# A minibinder for 3-hydroxyacyl-ACP dehydratase

The target is 3-hydroxyacyl-ACP dehydratase from Desulfuromonadia.

Target sequence: MGAAAMTTDLTLPMPARLLIPHRPPMQLVERLLSYADQAGEVEALFPADSLLAAADGTLDGVALVELLAQGYAVIKGYDDLLQGKEISKGYLVGLRKLRLTGTARTGERLLVRIRTVGSFEGFAVAEGEVERDGAVVASGTLKLWIVGDAAGEAA

Starting binder: MILIVILRINLKDIDDWADVIYKDPENDDLIKRFRGLGFASDYTLTSLEKIQDGDDITYILTFEEPN

Here is the predicted structure of the unmutated complex.
């Protein structure tokens, strides 16, 4: 009887904690808000005491890069669960087209828009933006190595 | 255990890939020990160093086991 297997509700929005292995204080994403066609919107919030922020609470550019990576992890985890797979493991291995066009602070609710552009042989390429109050503050393209146990080989 | 993650970017030469480098100063099996996407998901960030030389920025992030 698979009663425990039937408890995971994939109705959106849902907590990001169910989709990624990150834990506080490194968990920076809160909820997956929407998902379609390997693209999604992810709500994010930095804690006040983050080492990725300056003393005045201003987030460093590398914090916004980490948000993009965790945003991808969320939509990948959701896609894995939709296909009946375990959540994949992976690493951010490349970054390009990083543009830091605004600022954000700890405690501000941020939106990550992320989309998978392509994948092949265990790698994925994703594009994303971080928004604050509807304005883009960072954008970039990520290369991720997905170290799935068997899924990458089967594809 | 200590994990070092290095990201080097250029703020103007953005069309080329910037690599993310993962180092364990005591172990060659770095990649086999990660369990998620993003920086060192099972580890706690303990320091951030930012070295900027003109348009080049080097980030050096140090992570430690959660204990």
């Amino acid at each position: 009887m698979g009663a425990a297997a039937m408890t995971t509700d994939l109705t959106l929005p849902m907590p990001a904690r169910l989709l990624i292995p990150h834990r506080p204080p490194m968990q920076l994403v809160e909820r997956l808000l929407s998902y379609a066609d390997q693209a999604g919107e992810v709500e994010a919030l930095f804690p006040a005491d983050s080492l990725l922020a300056a003393a005045d609470g201003t987030l460093d550019g590398v914090a916004l890069v980490e948000l993009l990576a965790q945003g991808y992890a969320v939509i990948k985890g959701y896609d894995d669960l939709l296909q009946g797979k375990e959540i994949s493991k992976g690493y951010l291995v490349g970054l390009r087209k990083l543009r830091l066009t605004g600022t954000a602070r700890t405690g501000e609710r941020l939106l990550v828009r992320i989309r998978t552009v392509g994948s092949f042989e265990g790698f994925a390429v994703a594009e994303g933006e971080v928004e604050r109050d509807g304005a883009v503050v960072a954008s970039g393209t990520l290369k991720l190595w997905i170290v799935g146990d068997a899924a990458g080989e089967a594809a | 255990m200590i994990l070092i993650v290095i990201l080097r970017i250029n703020l103007k030469d953005i069309d080329d890939w910037a690599d993310v480098i993962y180092k364990d100063p005591e172990n060659d099996d770095l990649i086999k020990r990660f369990r998620g996407l993003g920086f060192a998901s099972d580890y706690t960030l303990t320091s951030l160093e930012k070295i900027q030389d003109g348009d080049d920025i080097t980030y050096i992030l140090t992570f430690e086991e959660p204990n």

All structures and outcomes here are computed predictions of the interface, not measurements.

## The edges of the site and the tryptophan patch

Mutant 1. What follows from changing the binder's K to M at position 32 and Y to V at position 59? K32 has no lasting partner, while Y59 hydrogen-bonds to target D60 and lies against target V62.

Prediction: This mutant is expected to be a weaker binder than the start, which is kept. Its placement is uncertain, but valine is short and cannot replace the tyrosine's hydrogen bond.

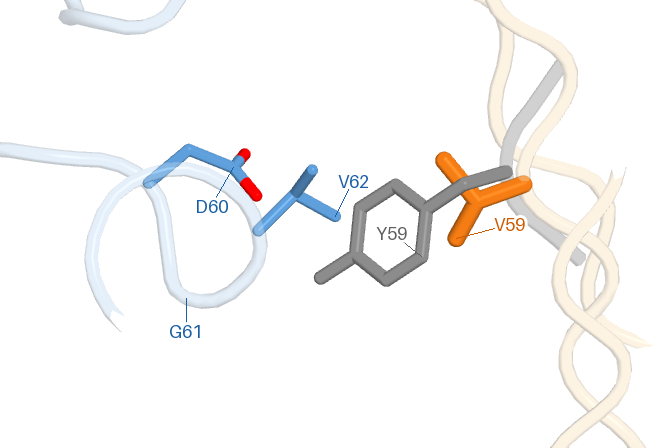
Y to V at position 59, with the old side chain gray, the new one orange, and target D60, G61 and V62 blue. Only one of the repeated predictions is pictured each time, with dashes for its possible hydrogen bonds; a bond that most other predictions lack is treated as absent in the text.

Mutant 2. What about I to E at position 14 with L to E at position 45? I14 touches target K97 and R99, with a backbone hydrogen bond to K97. L45 meets target L51 and L52.

Prediction: Weaker binding is expected, and no reliable arrangement emerges. A charge beside leucines may cost more than glutamate could gain near the basic residues.

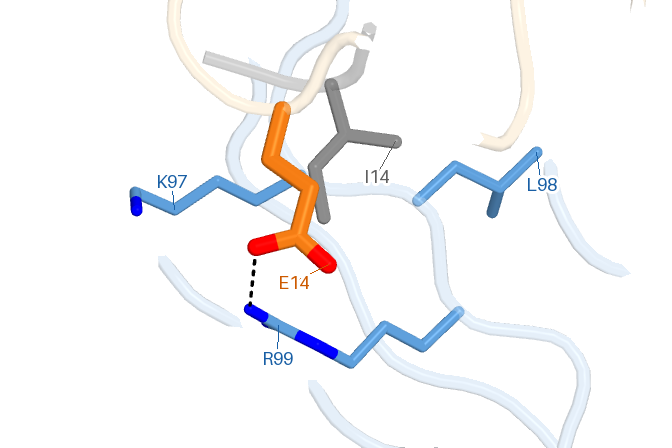
I to E at position 14, near target K97, L98 and R99.

Mutant 3. How do W to I at position 17 and L to V at position 45 fare? W17 spans the target strands at G94–R96 and T141–K143, while L45 covers the target's leucine pair.

Prediction: The result is expected to be a far weaker binder, so the start stays. Its contacts cannot be assigned, though both smaller side chains would probably bury less surface.

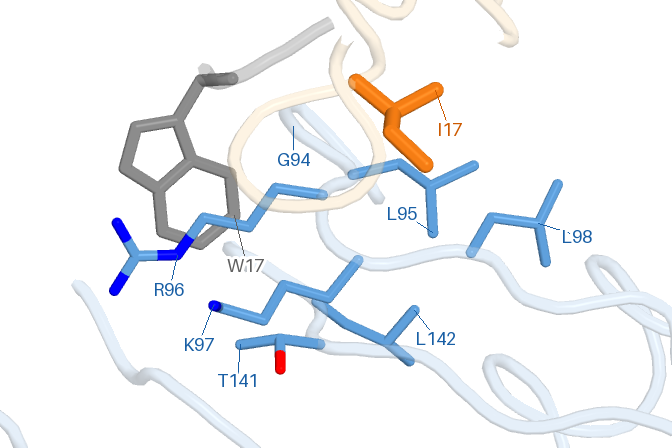
W to I at position 17, overlaid on the earlier pose beside target G94–L98, T141 and L142.

## The loops along target K89 to R99

Mutant 4. What does F to P at position 34 do? F34 rests on target Y91 and hydrogen-bonds to it through the binder's backbone.

Prediction: This is expected to be a far stronger binder, and it becomes the best design so far. P34 meets target K89 and V147, binder R35 gains a backbone hydrogen bond with target G90, and binder L37 reaches target K76 and L144. Proline restricts the backbone and may hold the loop in a shape that seats its neighbors better.

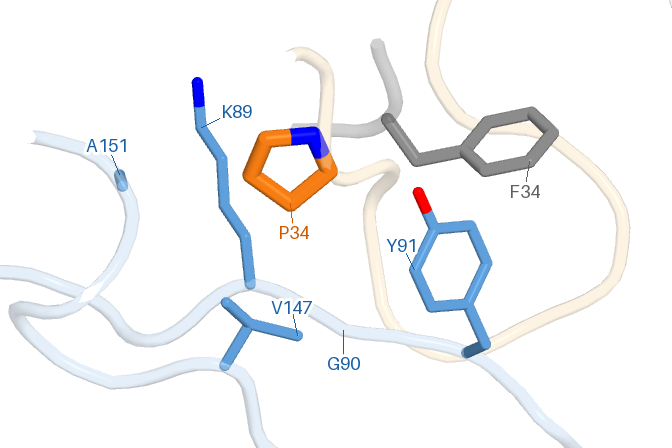
F to P at position 34, with target K89, G90, Y91 and V147.

Mutant 5. What happens with Y to W at position 22 and G to Y at position 38? Y22 touches target Y91 and L92, hydrogen-bonding to the latter's backbone. G38 grazes target E66, A69, Y91 and L92.

Prediction: A weaker binder than the best design so far is expected. W22 keeps the hydrogen bond and Y38 meets target H22, but binder R35 loses its bond with target G90. Added bulk may displace the loop.

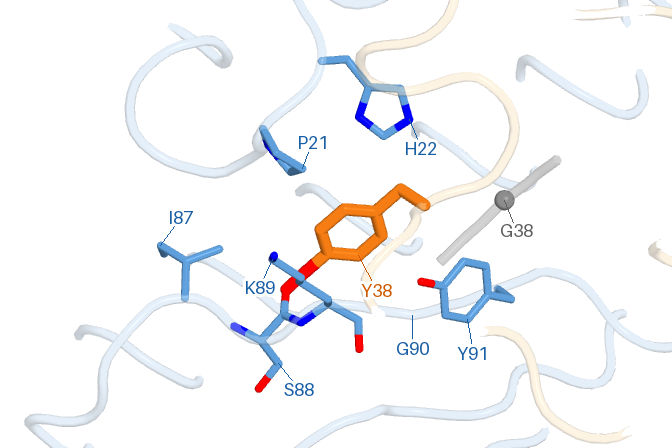
G to Y at position 38, overlaid in the new pose near target P21, H22 and I87–Y91.

Mutant 6. What comes of D to Y at position 15 and V to S at position 20? D15 forms a salt bridge with target K97. V20 sits against target L92 and V93, pairing backbones with V93.

Prediction: Binding is expected to be far weaker, with no dependable placement. Removing a charge pair and a hydrophobic contact together is a plausible cause.

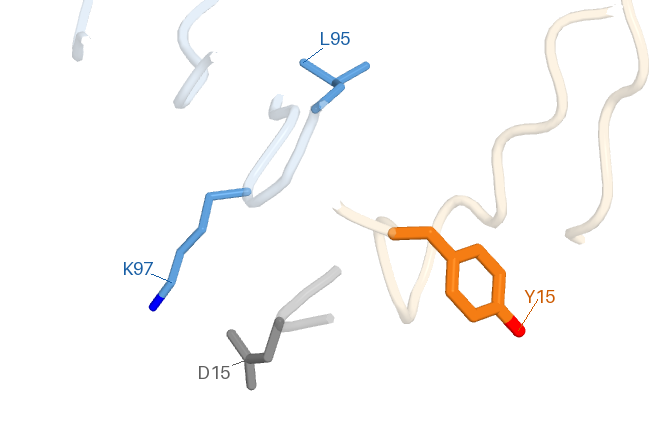
D to Y at position 15, overlaid on the earlier pose beside target L95 and K97.

Mutant 7. How does K to R at position 32 compare? The lysine makes no persistent contact with the target.

Prediction: The mutant is expected to bind about equally well and is not carried forward. R32 only brushes target Y91, which binder P34 now also touches. Keeping the charge at a peripheral position probably changes little.

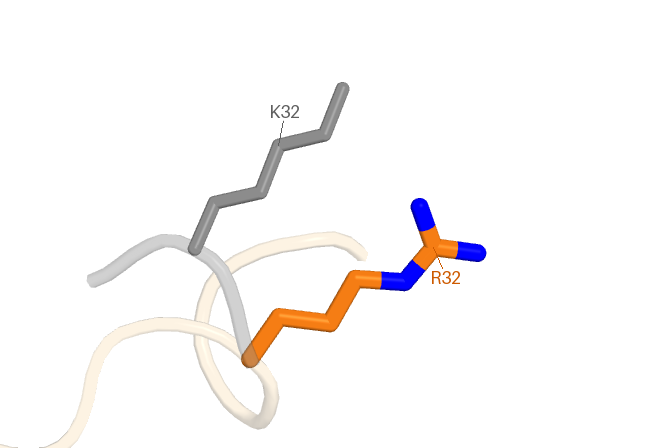
K to R at position 32, overlaid in the new pose, with no target residue close enough to draw.

Mutant 8. What is the effect of I to P at position 14 with G to L at position 38? I14 contacts target K97 and R99, and G38 skims the surface around target E66 and L92.

Prediction: Together they are expected to give a far weaker binder. P14 retains target K97 but loses R99, and L38 scarcely reaches target H22. Binder P34 leaves target K89 and V147, and binder R35 loses its bond with target G90, suggesting that the loop accommodates leucine poorly.

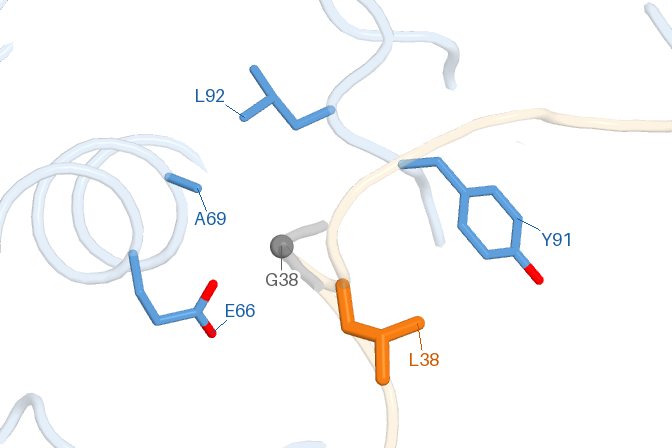
G to L at position 38, with target E66, A69, Y91 and L92.

Mutant 9. What if G to L at position 38 comes with V to I at position 20 instead? G38 makes only glancing contacts, while V20 lies along target L92 and V93.

Prediction: This pairing is expected to be a weaker binder than the best design so far. The binder shifts, bringing L38 against target L92. I20 adds target G94 but loses the backbone bond with V93, and binder P34 again leaves its partners. The larger side chains seem to fit only at the expense of existing contacts.

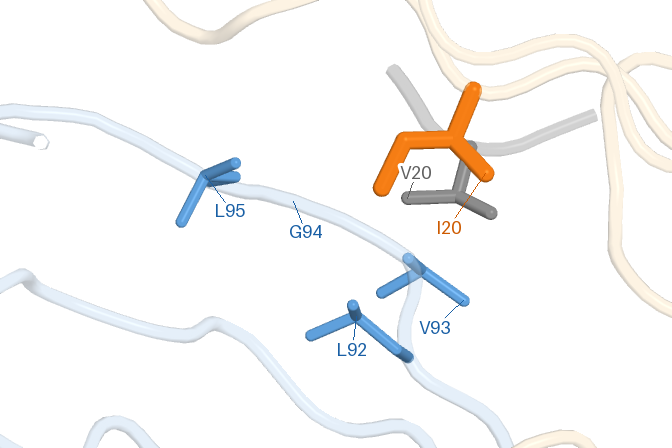
V to I at position 20, along target L92–L95.

## The patches around target D60 and K97

Mutant 10. What does Y to H at position 59 do alone? The tyrosine lies against target D60 and V62 and hydrogen-bonds to D60.

Prediction: The histidine version is expected to be a weaker binder. It keeps the hydrogen bond and the V62 contact but no longer nestles against D60. The smaller ring may cover this patch less well, despite new contacts from binder I9 and L37.

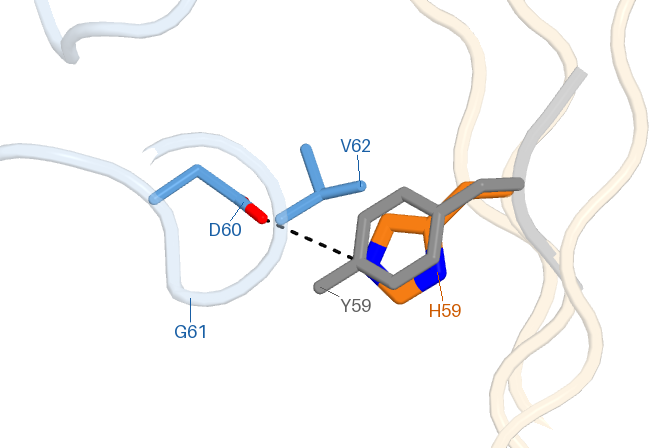
Y to H at position 59, beside target D60, G61 and V62.

Mutant 11. How do L to E at position 7 and I to T at position 14 turn out? L7 touches target L95, and I14 lies along target K97 and R99.

Prediction: A far weaker binder is expected. E7 finds no stable partner, T14 loses the backbone bond and merely grazes target R96 and K97, and binder P34 leaves target K89 and V147. This edge probably prefers nonpolar side chains, which can rest on the carbon stems of lysine and arginine.

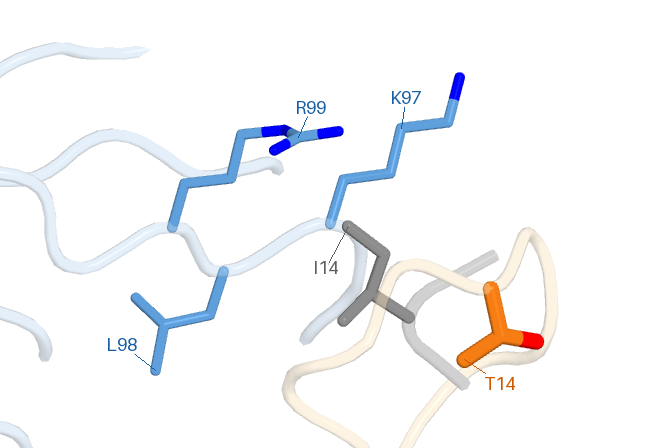
I to T at position 14, near target K97, L98 and R99.

Mutant 12. What about I to M at position 14 with Y to H at position 59? The old residues contact target K97 and R99, and target D60 and V62, respectively.

Prediction: The mutant is expected to bind more weakly, so mutant 4 remains the best design so far. M14 keeps the backbone bond and trades target R99 for L95 and L98, while H59 behaves as before. Histidine alone was unfavorable, so methionine need not be at fault.

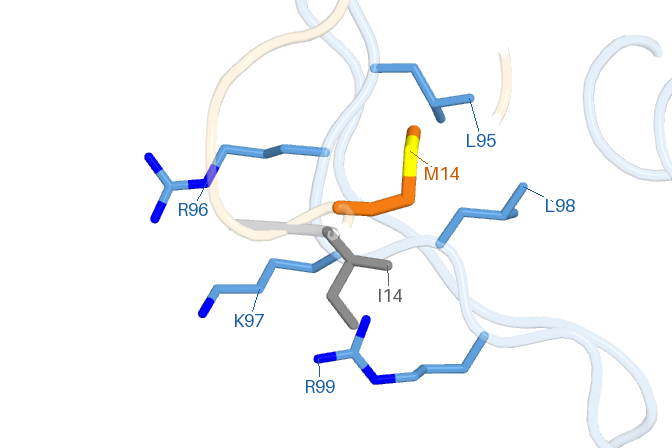
I to M at position 14, along target L95–R99.

## Target Y91 and the neighboring helix

Mutant 13. What follows from R to E at position 33 and Y to G at position 43? The backbone of R33 hydrogen-bonds to target Y91, and Y43 lightly touches target M26.

Prediction: This is expected to be a stronger binder, and both mutations are carried forward. E33 keeps the backbone bond, G43 grazes target P25 and M26, and binder S41 loses target H22. These contacts do not explain the gain.

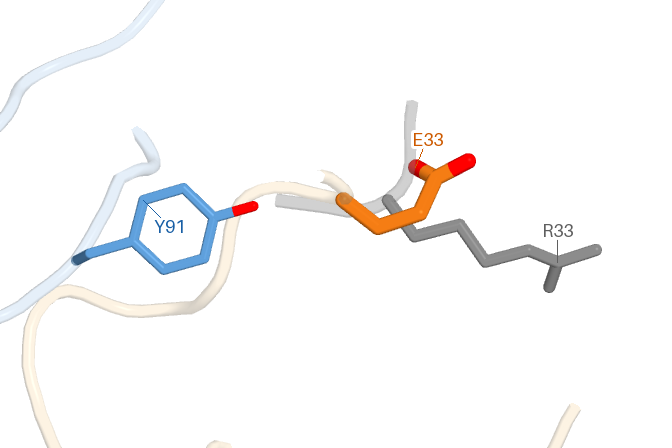
R to E at position 33, beside target Y91.

Mutant 14. What happens with I to T at position 2 and E to R at position 33? I2 has no regular target partner, and E33 bonds to target Y91 through its backbone.

Prediction: Stronger binding is expected, making this the best design so far. T2 remains uninvolved, and R33 keeps a bond that forms with either charge. Binder W17 gains target V125, while binder L30 touches and hydrogen-bonds to target Y91. The effect may be indirect, and neither mutation can be credited alone.

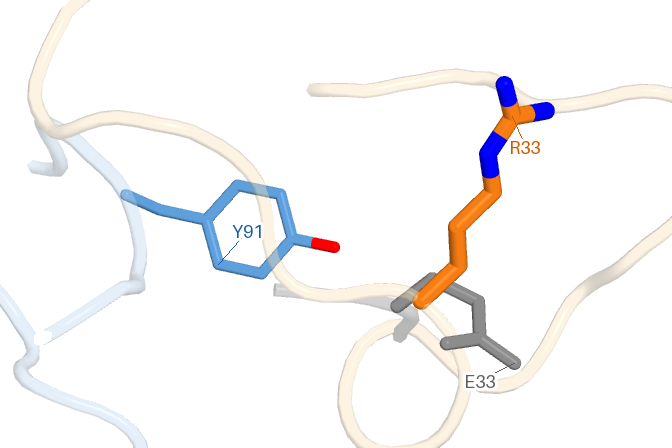
E to R at position 33, beside target Y91.

Mutant 15. How do D to W at position 15 and R to Y at position 35 fare? D15 forms a salt bridge with target K97 and a backbone bond to target R96. R35 hydrogen-bonds with target G90 and Y91 and lies against Y91.

Prediction: The pair is expected to make a far weaker binder and is dropped. W15 touches K97 without pairing charges, and Y35 only brushes G90 and Y91. Aromatic bulk apparently cannot replace these polar links.

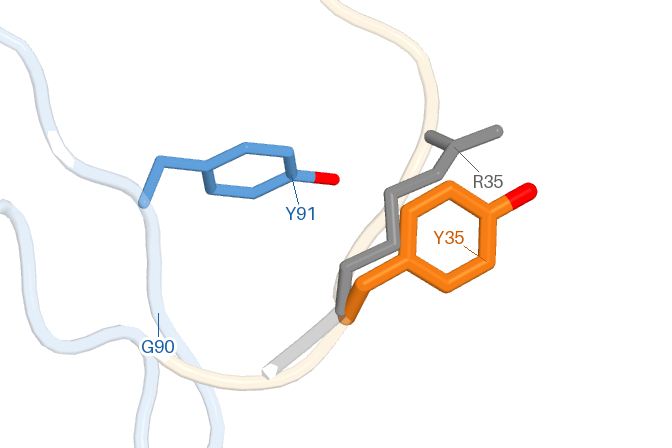
R to Y at position 35, near target G90 and Y91.

Mutant 16. What comes of D to S at position 19 and F to N at position 39? D19 grazes target V93. F39 fits against target V62, V65, E66 and L92, with a backbone hydrogen bond to E66.

Prediction: This mutant is expected to be a far weaker binder. S19 still grazes V93, but N39 sits by target A73 and G90, and binder Y22 loses its packing against target Y91 and L92. Vacating the largely hydrophobic phenylalanine site is the likelier cause, though the mutations are not tested separately.

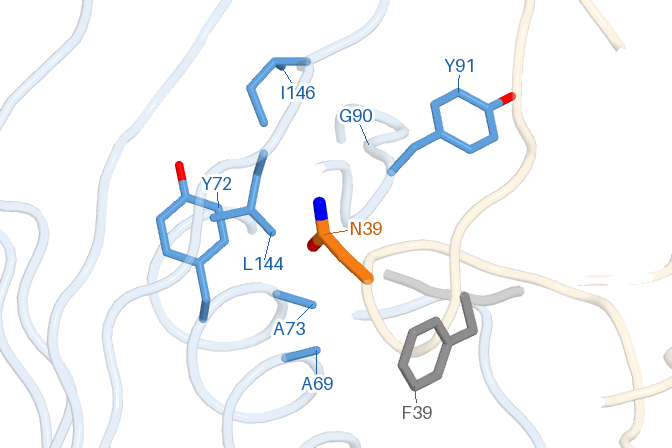
F to N at position 39, overlaid in the new pose near target A69, Y72, A73, G90 and Y91.

## The whole interface

The best design overall is mutant 14, expected to be a far stronger binder than the start. It carries I to T at position 2, F to P at position 34 and Y to G at position 43.

Final binder: MTLIVILRINLKDIDDWADVIYKDPENDDLIKRPRGLGFASDGTLTSLEKIQDGDDITYILTFEEPN

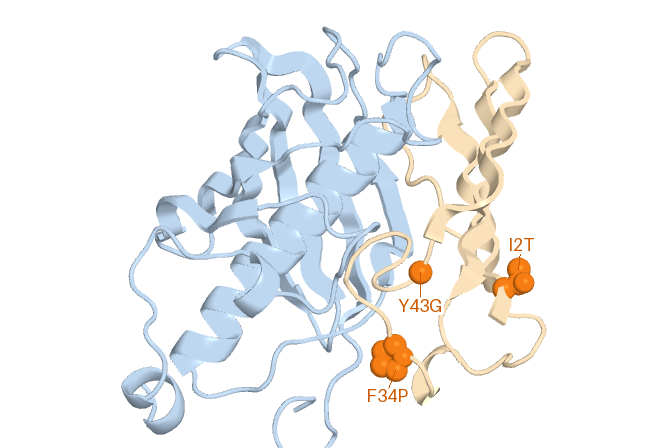
The final complex, with the target pale blue, the binder pale orange and side chains that differ from the start as orange spheres.

The predictions favor a binder that follows the target's G90–K97 stretch with backbone hydrogen bonds from positions 14, 18, 20 and 35. Around these they favor nonpolar side chains at binder positions 7, 14, 20, 37 and 45, large aromatics at 17 and 39, an acid at 15 facing target K97, and arginine at 35 beside target Y91. Proline at 34 and tyrosine at 59 have the clearest support, from single mutations. The other preferences rest on paired mutations or contacts alone.

They disfavor bulk in place of binder G38, small or polar replacements at the hydrophobic contacts, and mutations that pull the binder's P34–R35 segment away from target K89, G90 and V147.